Design review of a minibinder against a head decoration protein

The target was a head decoration protein from Enterobacterales.

Target sequence: MTTQIGQFIPVNLFAGEMYRSTKGVNLLAGQVYPVGSVIALNADKKGVLADSSGDTLTFYGVLSEEVDATEEDKVSIVYLTGEFNRRALVFGGADTADQYEEIARTQGIFFLDTEANWNE

Starting binder sequence: DEELFKELKDFEEYLYDQMPYFEKGKAERSVLILAENQFRSLKEKVDEYKDGDKDIYDEVRIRLVLLRIRLEDMQFLFYNQ

All structures and binding changes described here were computed predictions, not measurements.

The first candidate combined p.Arg61Pro, p.Asp73Thr and p.Phe76Leu in the binder's third helix, and predicted affinity decreased sharply against the starting design, which remained the reference. Arg61 had formed a salt bridge with target Glu65 and a hydrogen bond to the backbone of target Val75, while Asp73 had paired with target Arg20 and Phe76 had rested against target Glu17. The candidate could not be placed reliably. Proline disrupts helices, but its effect could not be separated from the other mutations.

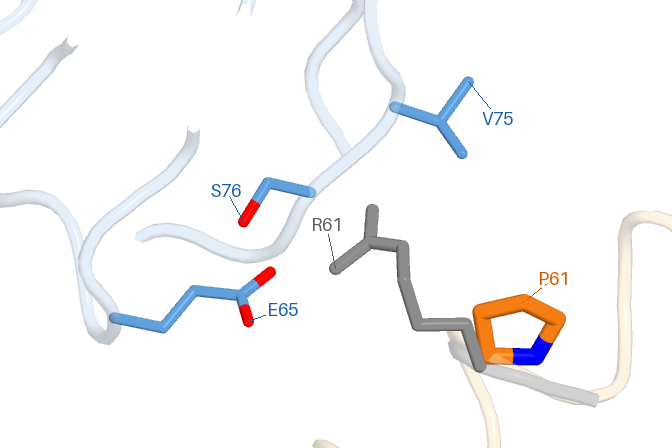
The p.Arg61Pro mutation is overlaid on the reference pose, with the old side chain gray, the new one orange, and target Glu65, Val75 and Ser76 blue. Dashes in these pictures mark polar contacts in a single prediction; only those that persist from model to model count as bonds in the text.

With p.Gln75Val, also in the third helix, predicted binding was essentially unchanged, and the reference stayed. Glutamine had grazed target Ile5, and valine grazed target Asn12 in a shifted pose. Gains and losses elsewhere may have cancelled: binder Lys43 found a salt bridge with target Glu65, for example, while binder Arg68 lost its hydrogen bond to the backbone of target Ser64.

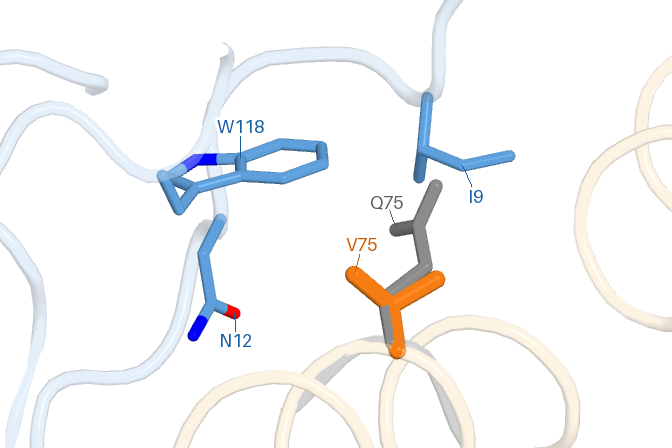
The p.Gln75Val site is shown with target Ile9, Asn12 and Trp118, the old binder overlaid on the new pose.

The mutation p.Ile62Asn was predicted to diminish binding greatly and was dropped. From the third helix, Ile62 had lain against Val75, Ser76 and Ile77 of a target strand. Asparagine gave no dependable pose, probably because a polar amide is poorly suited to burial against valine and isoleucine.

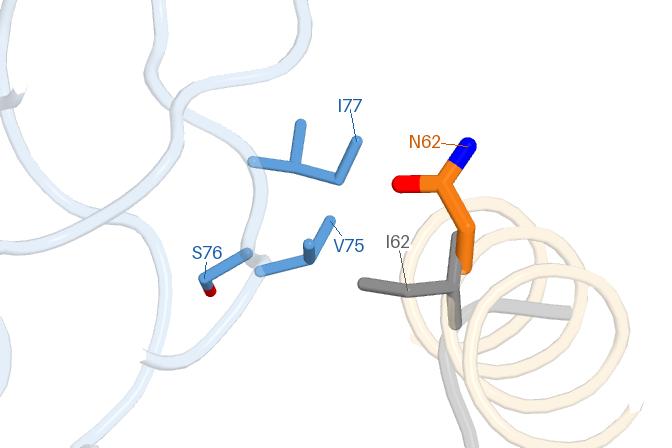
The p.Ile62Asn site is shown with target Val75, Ser76 and Ile77.

At the same position, p.Ile62Trp made the modelled interaction much weaker and was also discarded. No convincing arrangement replaced the isoleucine's contacts with the strand. Tryptophan is largely hydrophobic but far bulkier, which suggested that this site constrained size as well as polarity.

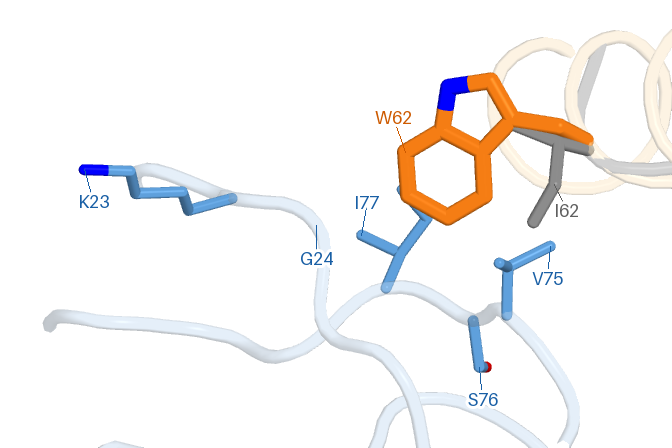
The p.Ile62Trp mutation is overlaid on the reference pose beside target Lys23, Gly24, Val75, Ser76 and Ile77.

Predicted affinity fell steeply with p.Arg61Leu, so the starting design remained the reference. Leucine could supply neither the salt bridge to target Glu65 nor the side-chain hydrogen bond to the backbone of target Val75, and the binder's placement became uncertain. Because leucine is comfortable in helices, the missing polar contacts were a likelier cause than a damaged fold.

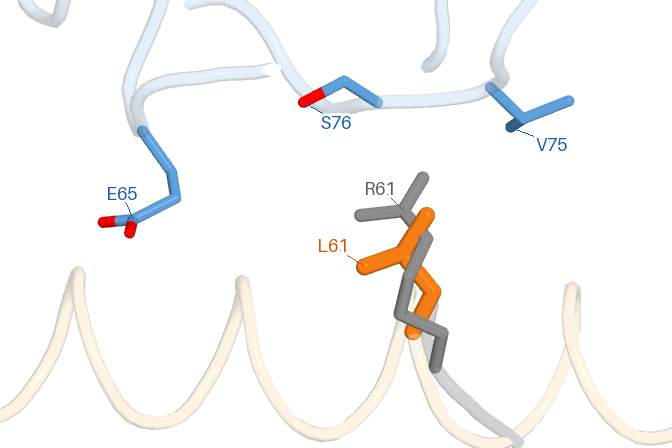
Target Glu65, Val75 and Ser76 are drawn around p.Arg61Leu.

The candidate carrying p.Val65Thr improved predicted binding and became the reference. In the middle of the third helix, valine had sat against target Glu65 and Ile77. Threonine kept both contacts and added a hydrogen bond to that glutamate. A hydroxyl on a similarly shaped side chain apparently suited this partly polar site, even though binder Ile62 lost contact with target Ser76 and binder Phe76 with target Glu17.

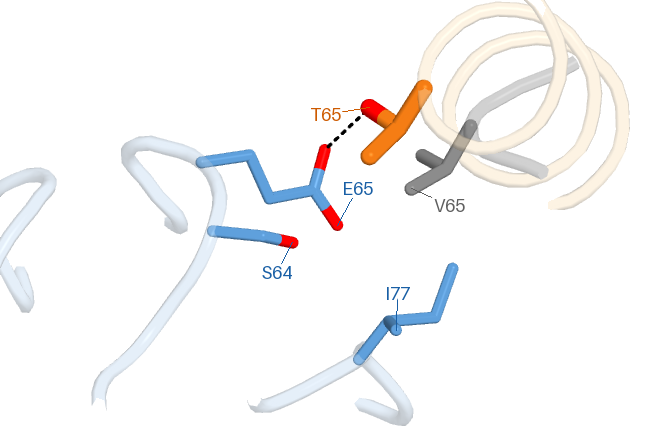
The p.Val65Thr site is shown with target Ser64, Glu65 and Ile77.

On this background, p.Phe76Leu left predicted affinity about level and was not kept. The phenylalanine, near the end of the third helix, had now been lying against target Phe14, whereas leucine met target Glu17. One contact seemed to substitute adequately for the other.

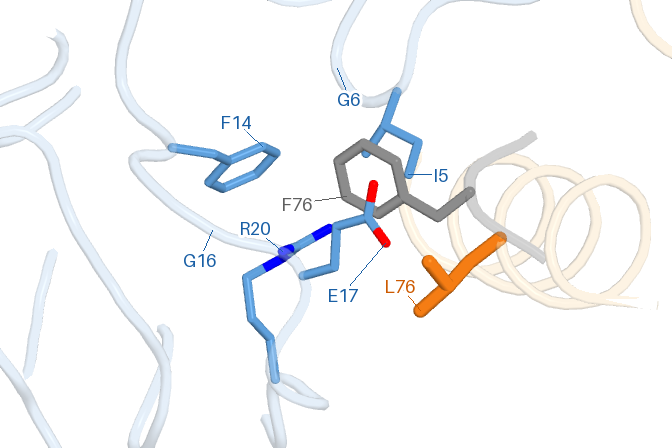
The view of p.Phe76Leu includes target Phe14, Gly16, Glu17 and Arg20.

Together, p.Ile62Thr, p.Arg68Glu and p.Asp73Pro were expected to hurt binding severely and were rejected. In the reference, Ile62 had contacted target Val75, and Asp73 had paired with target Arg20. Arg68 had lain against target Phe8 and Ile9 while hydrogen bonding to the backbone of target Ser64. No reliable pose emerged. Added polarity, charge reversal and a proline within the third helix were all plausible causes.

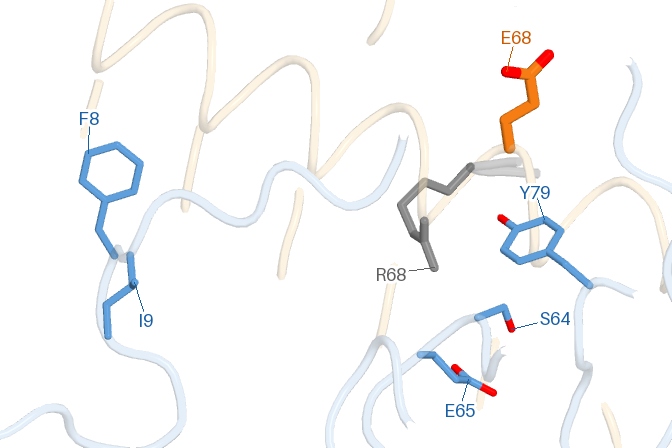
The p.Arg68Glu site is shown with target Phe8, Ile9, Ser64, Glu65 and Tyr79.

The modelled interaction got weaker with p.Glu72Phe, and this third-helix glutamate was retained. It had contacted target Gly6 and Phe14, while the new ring met target Phe8 and Phe14 in a shifted pose. Binder Arg61 lost its salt bridge to target Glu65, and binder Arg68 took up that partner but lost its bond to target Ser64. The aromatic contact may not have repaid this rearrangement.

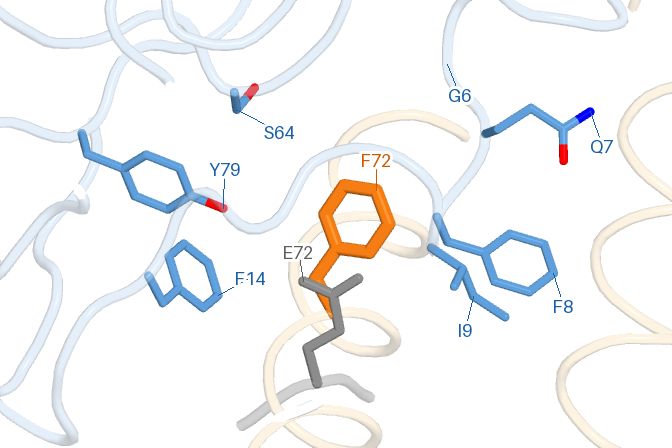
The view of p.Glu72Phe includes target Gly6, Phe8, Phe14 and Tyr79.

A candidate with p.Arg29Met, p.Asp58Glu and p.Arg68Met showed greatly reduced predicted binding and was set aside. Arg29, in the second helix, had only brushed target Met1. In the third, Asp58 had formed a salt bridge with target Lys74 near the like-charged target Glu72, and Arg68 had contacted target Phe8, Ile9 and Ser64. The new complex could not be modelled with confidence. Methionine's inability to donate Arg68's hydrogen bond was one possible explanation, but that mutation was never tested alone.

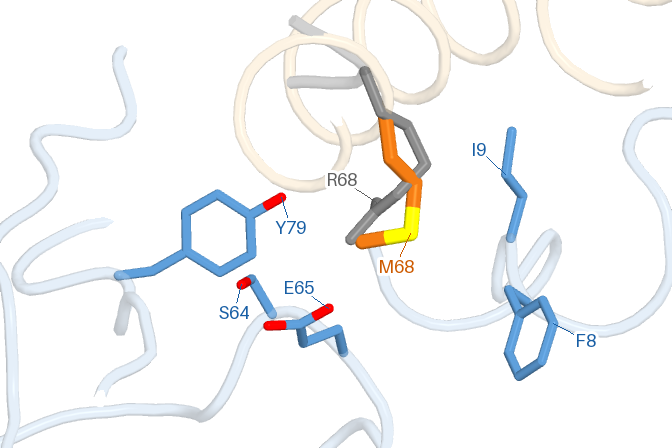
Target Phe8, Ile9, Ser64, Glu65 and Tyr79 are drawn around p.Arg68Met.

Introducing p.Ile69Arg caused a large decrease in predicted affinity, leaving the reference in place. This third-helix isoleucine had leaned on target Tyr79, and arginine yielded no trustworthy pose. A long, charged side chain was probably hard to accommodate where a compact hydrophobic one had met the target strand.

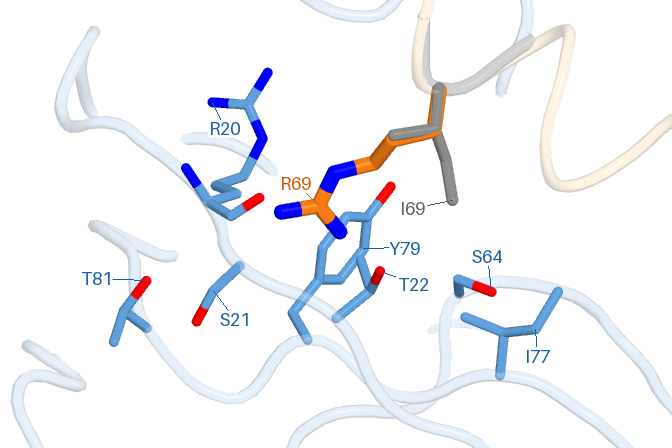
The p.Ile69Arg mutation is overlaid on the reference pose near target Arg20, Thr22, Ile77 and Tyr79.

In the second helix, p.Phe39Leu was predicted to boost binding greatly, and it joined Thr65 in the reference. Phenylalanine had pressed against target Phe8, which leucine only skimmed. Meanwhile, binder Asp73 and Phe76 both gained contact with target Tyr19. The smaller side chain may have let the third helix settle differently, although the local contact alone did not explain so large a gain.

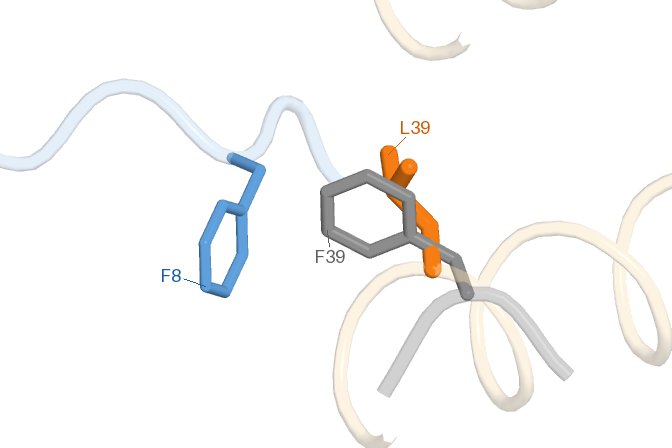
The p.Phe39Leu site is shown with target Phe8.

The mutation p.Phe76Met made no appreciable difference to predicted binding and was not adopted. Methionine kept the ring's contact with target Tyr19 and added target Glu17. Elsewhere, binder Ile69 gained target Tyr79, but the losses included binder Glu72's salt bridge with target Arg20 and binder Asp73's contact with Tyr19, so the changes appeared to balance.

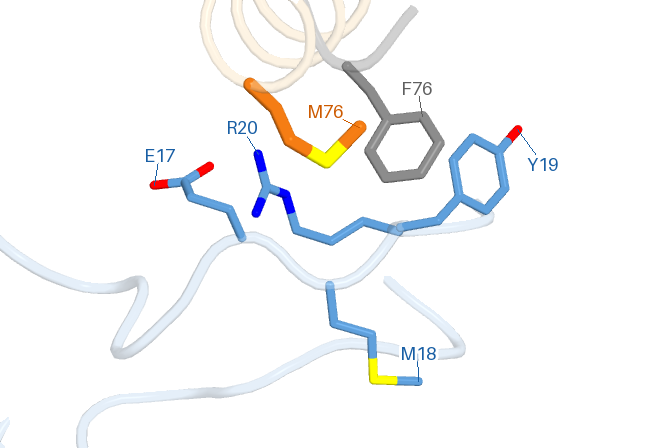
Target Glu17, Met18, Tyr19 and Arg20 are drawn around p.Phe76Met.

Predicted affinity increased with p.Ile69Leu, p.Tyr79Arg and p.Asn80His, and all three entered the reference. Leu69 kept the isoleucine's contacts with target Thr22 and Ile77 and also reached target Tyr79. At the end of the third helix, the binder's own Tyr79 had scarcely met target Thr3, whereas Arg79 formed a salt bridge with target Glu17. His80 brushed that glutamate, where Asn80 had lacked a steady partner. Fuller packing and the new charge pair were both plausible contributors, but neither was isolated.

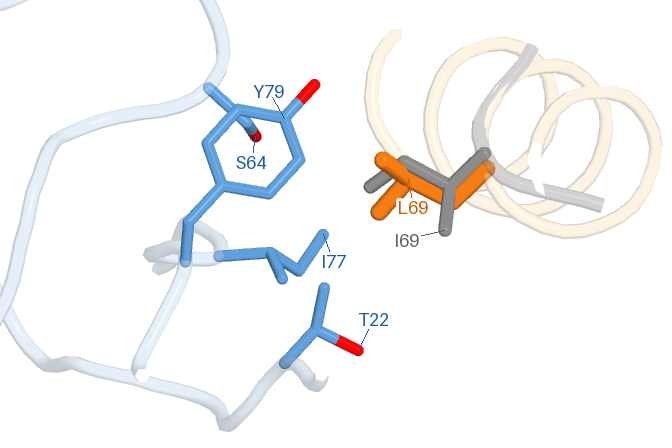
The p.Ile69Leu site is shown with target Thr22, Ser64, Ile77 and Tyr79.

Tried again on this reference, p.Phe76Met reduced predicted binding and was left out. Methionine again touched target Glu17 and Tyr19, where phenylalanine had engaged Tyr19 alone. This time binder Asp73 lost a hydrogen bond as well as its packing with Tyr19, and binder Glu72 lost packing with target Tyr79. The ring seemed to support neighbouring contacts, which could explain why a previously neutral mutation now carried a cost.

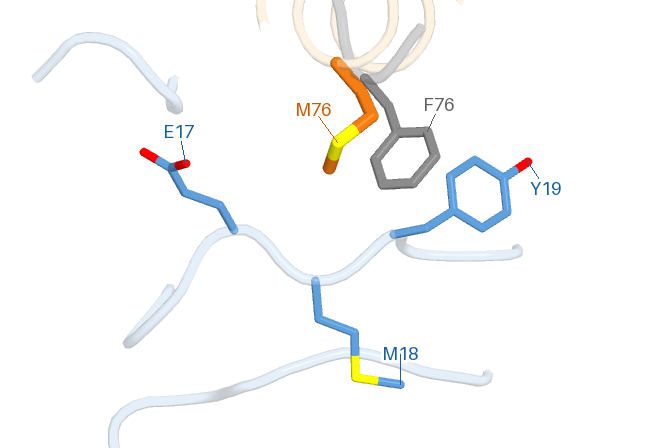
The p.Phe76Met site is shown with target Glu17, Met18 and Tyr19.

With p.Ile62Val, the modelled interaction stayed about as strong, and isoleucine was retained. Its close contact with target Val75 gave way to light contacts with target Val75 and Ile77. Set beside the earlier asparagine and tryptophan candidates, this suggested that the site tolerated a slightly smaller aliphatic side chain much better than a polar or bulky one.

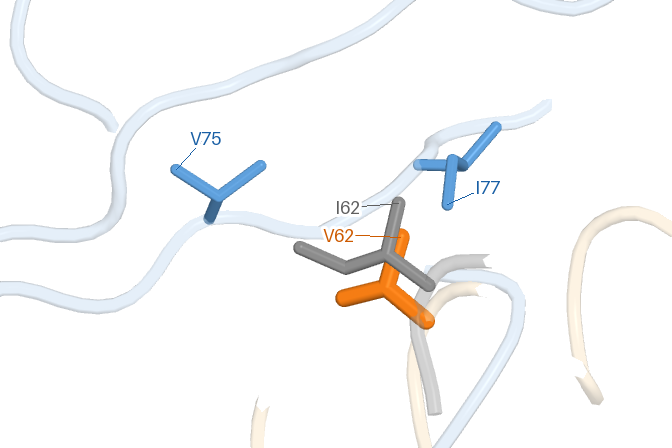
Target Val75 and Ile77 are drawn beside p.Ile62Val.

The best design overall carried p.Phe39Leu, p.Val65Thr, p.Ile69Leu, p.Tyr79Arg and p.Asn80His. Its predicted binding was greatly improved over the start, and its interface was modelled with confidence.

Final binder sequence: DEELFKELKDFEEYLYDQMPYFEKGKAERSVLILAENQLRSLKEKVDEYKDGDKDIYDEVRIRLTLLRLRLEDMQFLFRHQ

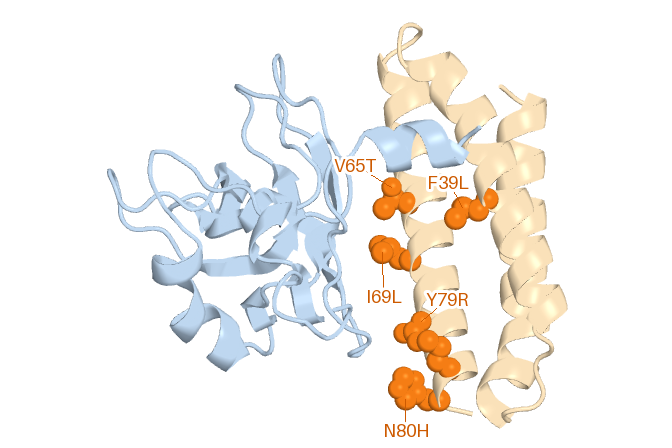
The whole final complex is shown with the target pale blue, the binder pale orange, and side chains that differ from the start as orange spheres.

The predictions favored a helix laying moderately sized aliphatic side chains across the target's strands: isoleucine or valine at binder position 62 by target Val75, Leu66 on target Ile77, and leucine or isoleucine at 69 near target Thr22, Ile77 and Tyr79. Alongside these, they favored polar partners for target Glu65, namely binder Arg61 and Thr65. Binder Arg68 bonded to the backbone of target Ser64, while binder Lys54, Asp58, Glu72 and Arg79 paired with target Glu72, Lys74, Arg20 and Glu17, respectively, although the individual worth of these contacts was not established.

The best models also placed binder Asp73 and an aromatic Phe76 against target Tyr19, with leucine preferred to phenylalanine at binder position 39. The predictions argued against a polar amide or bulky ring at 62, arginine at 69, and hydrophobic replacements for binder Arg61 or Glu72. Prolines in the third helix also looked risky, though they appeared only alongside other mutations.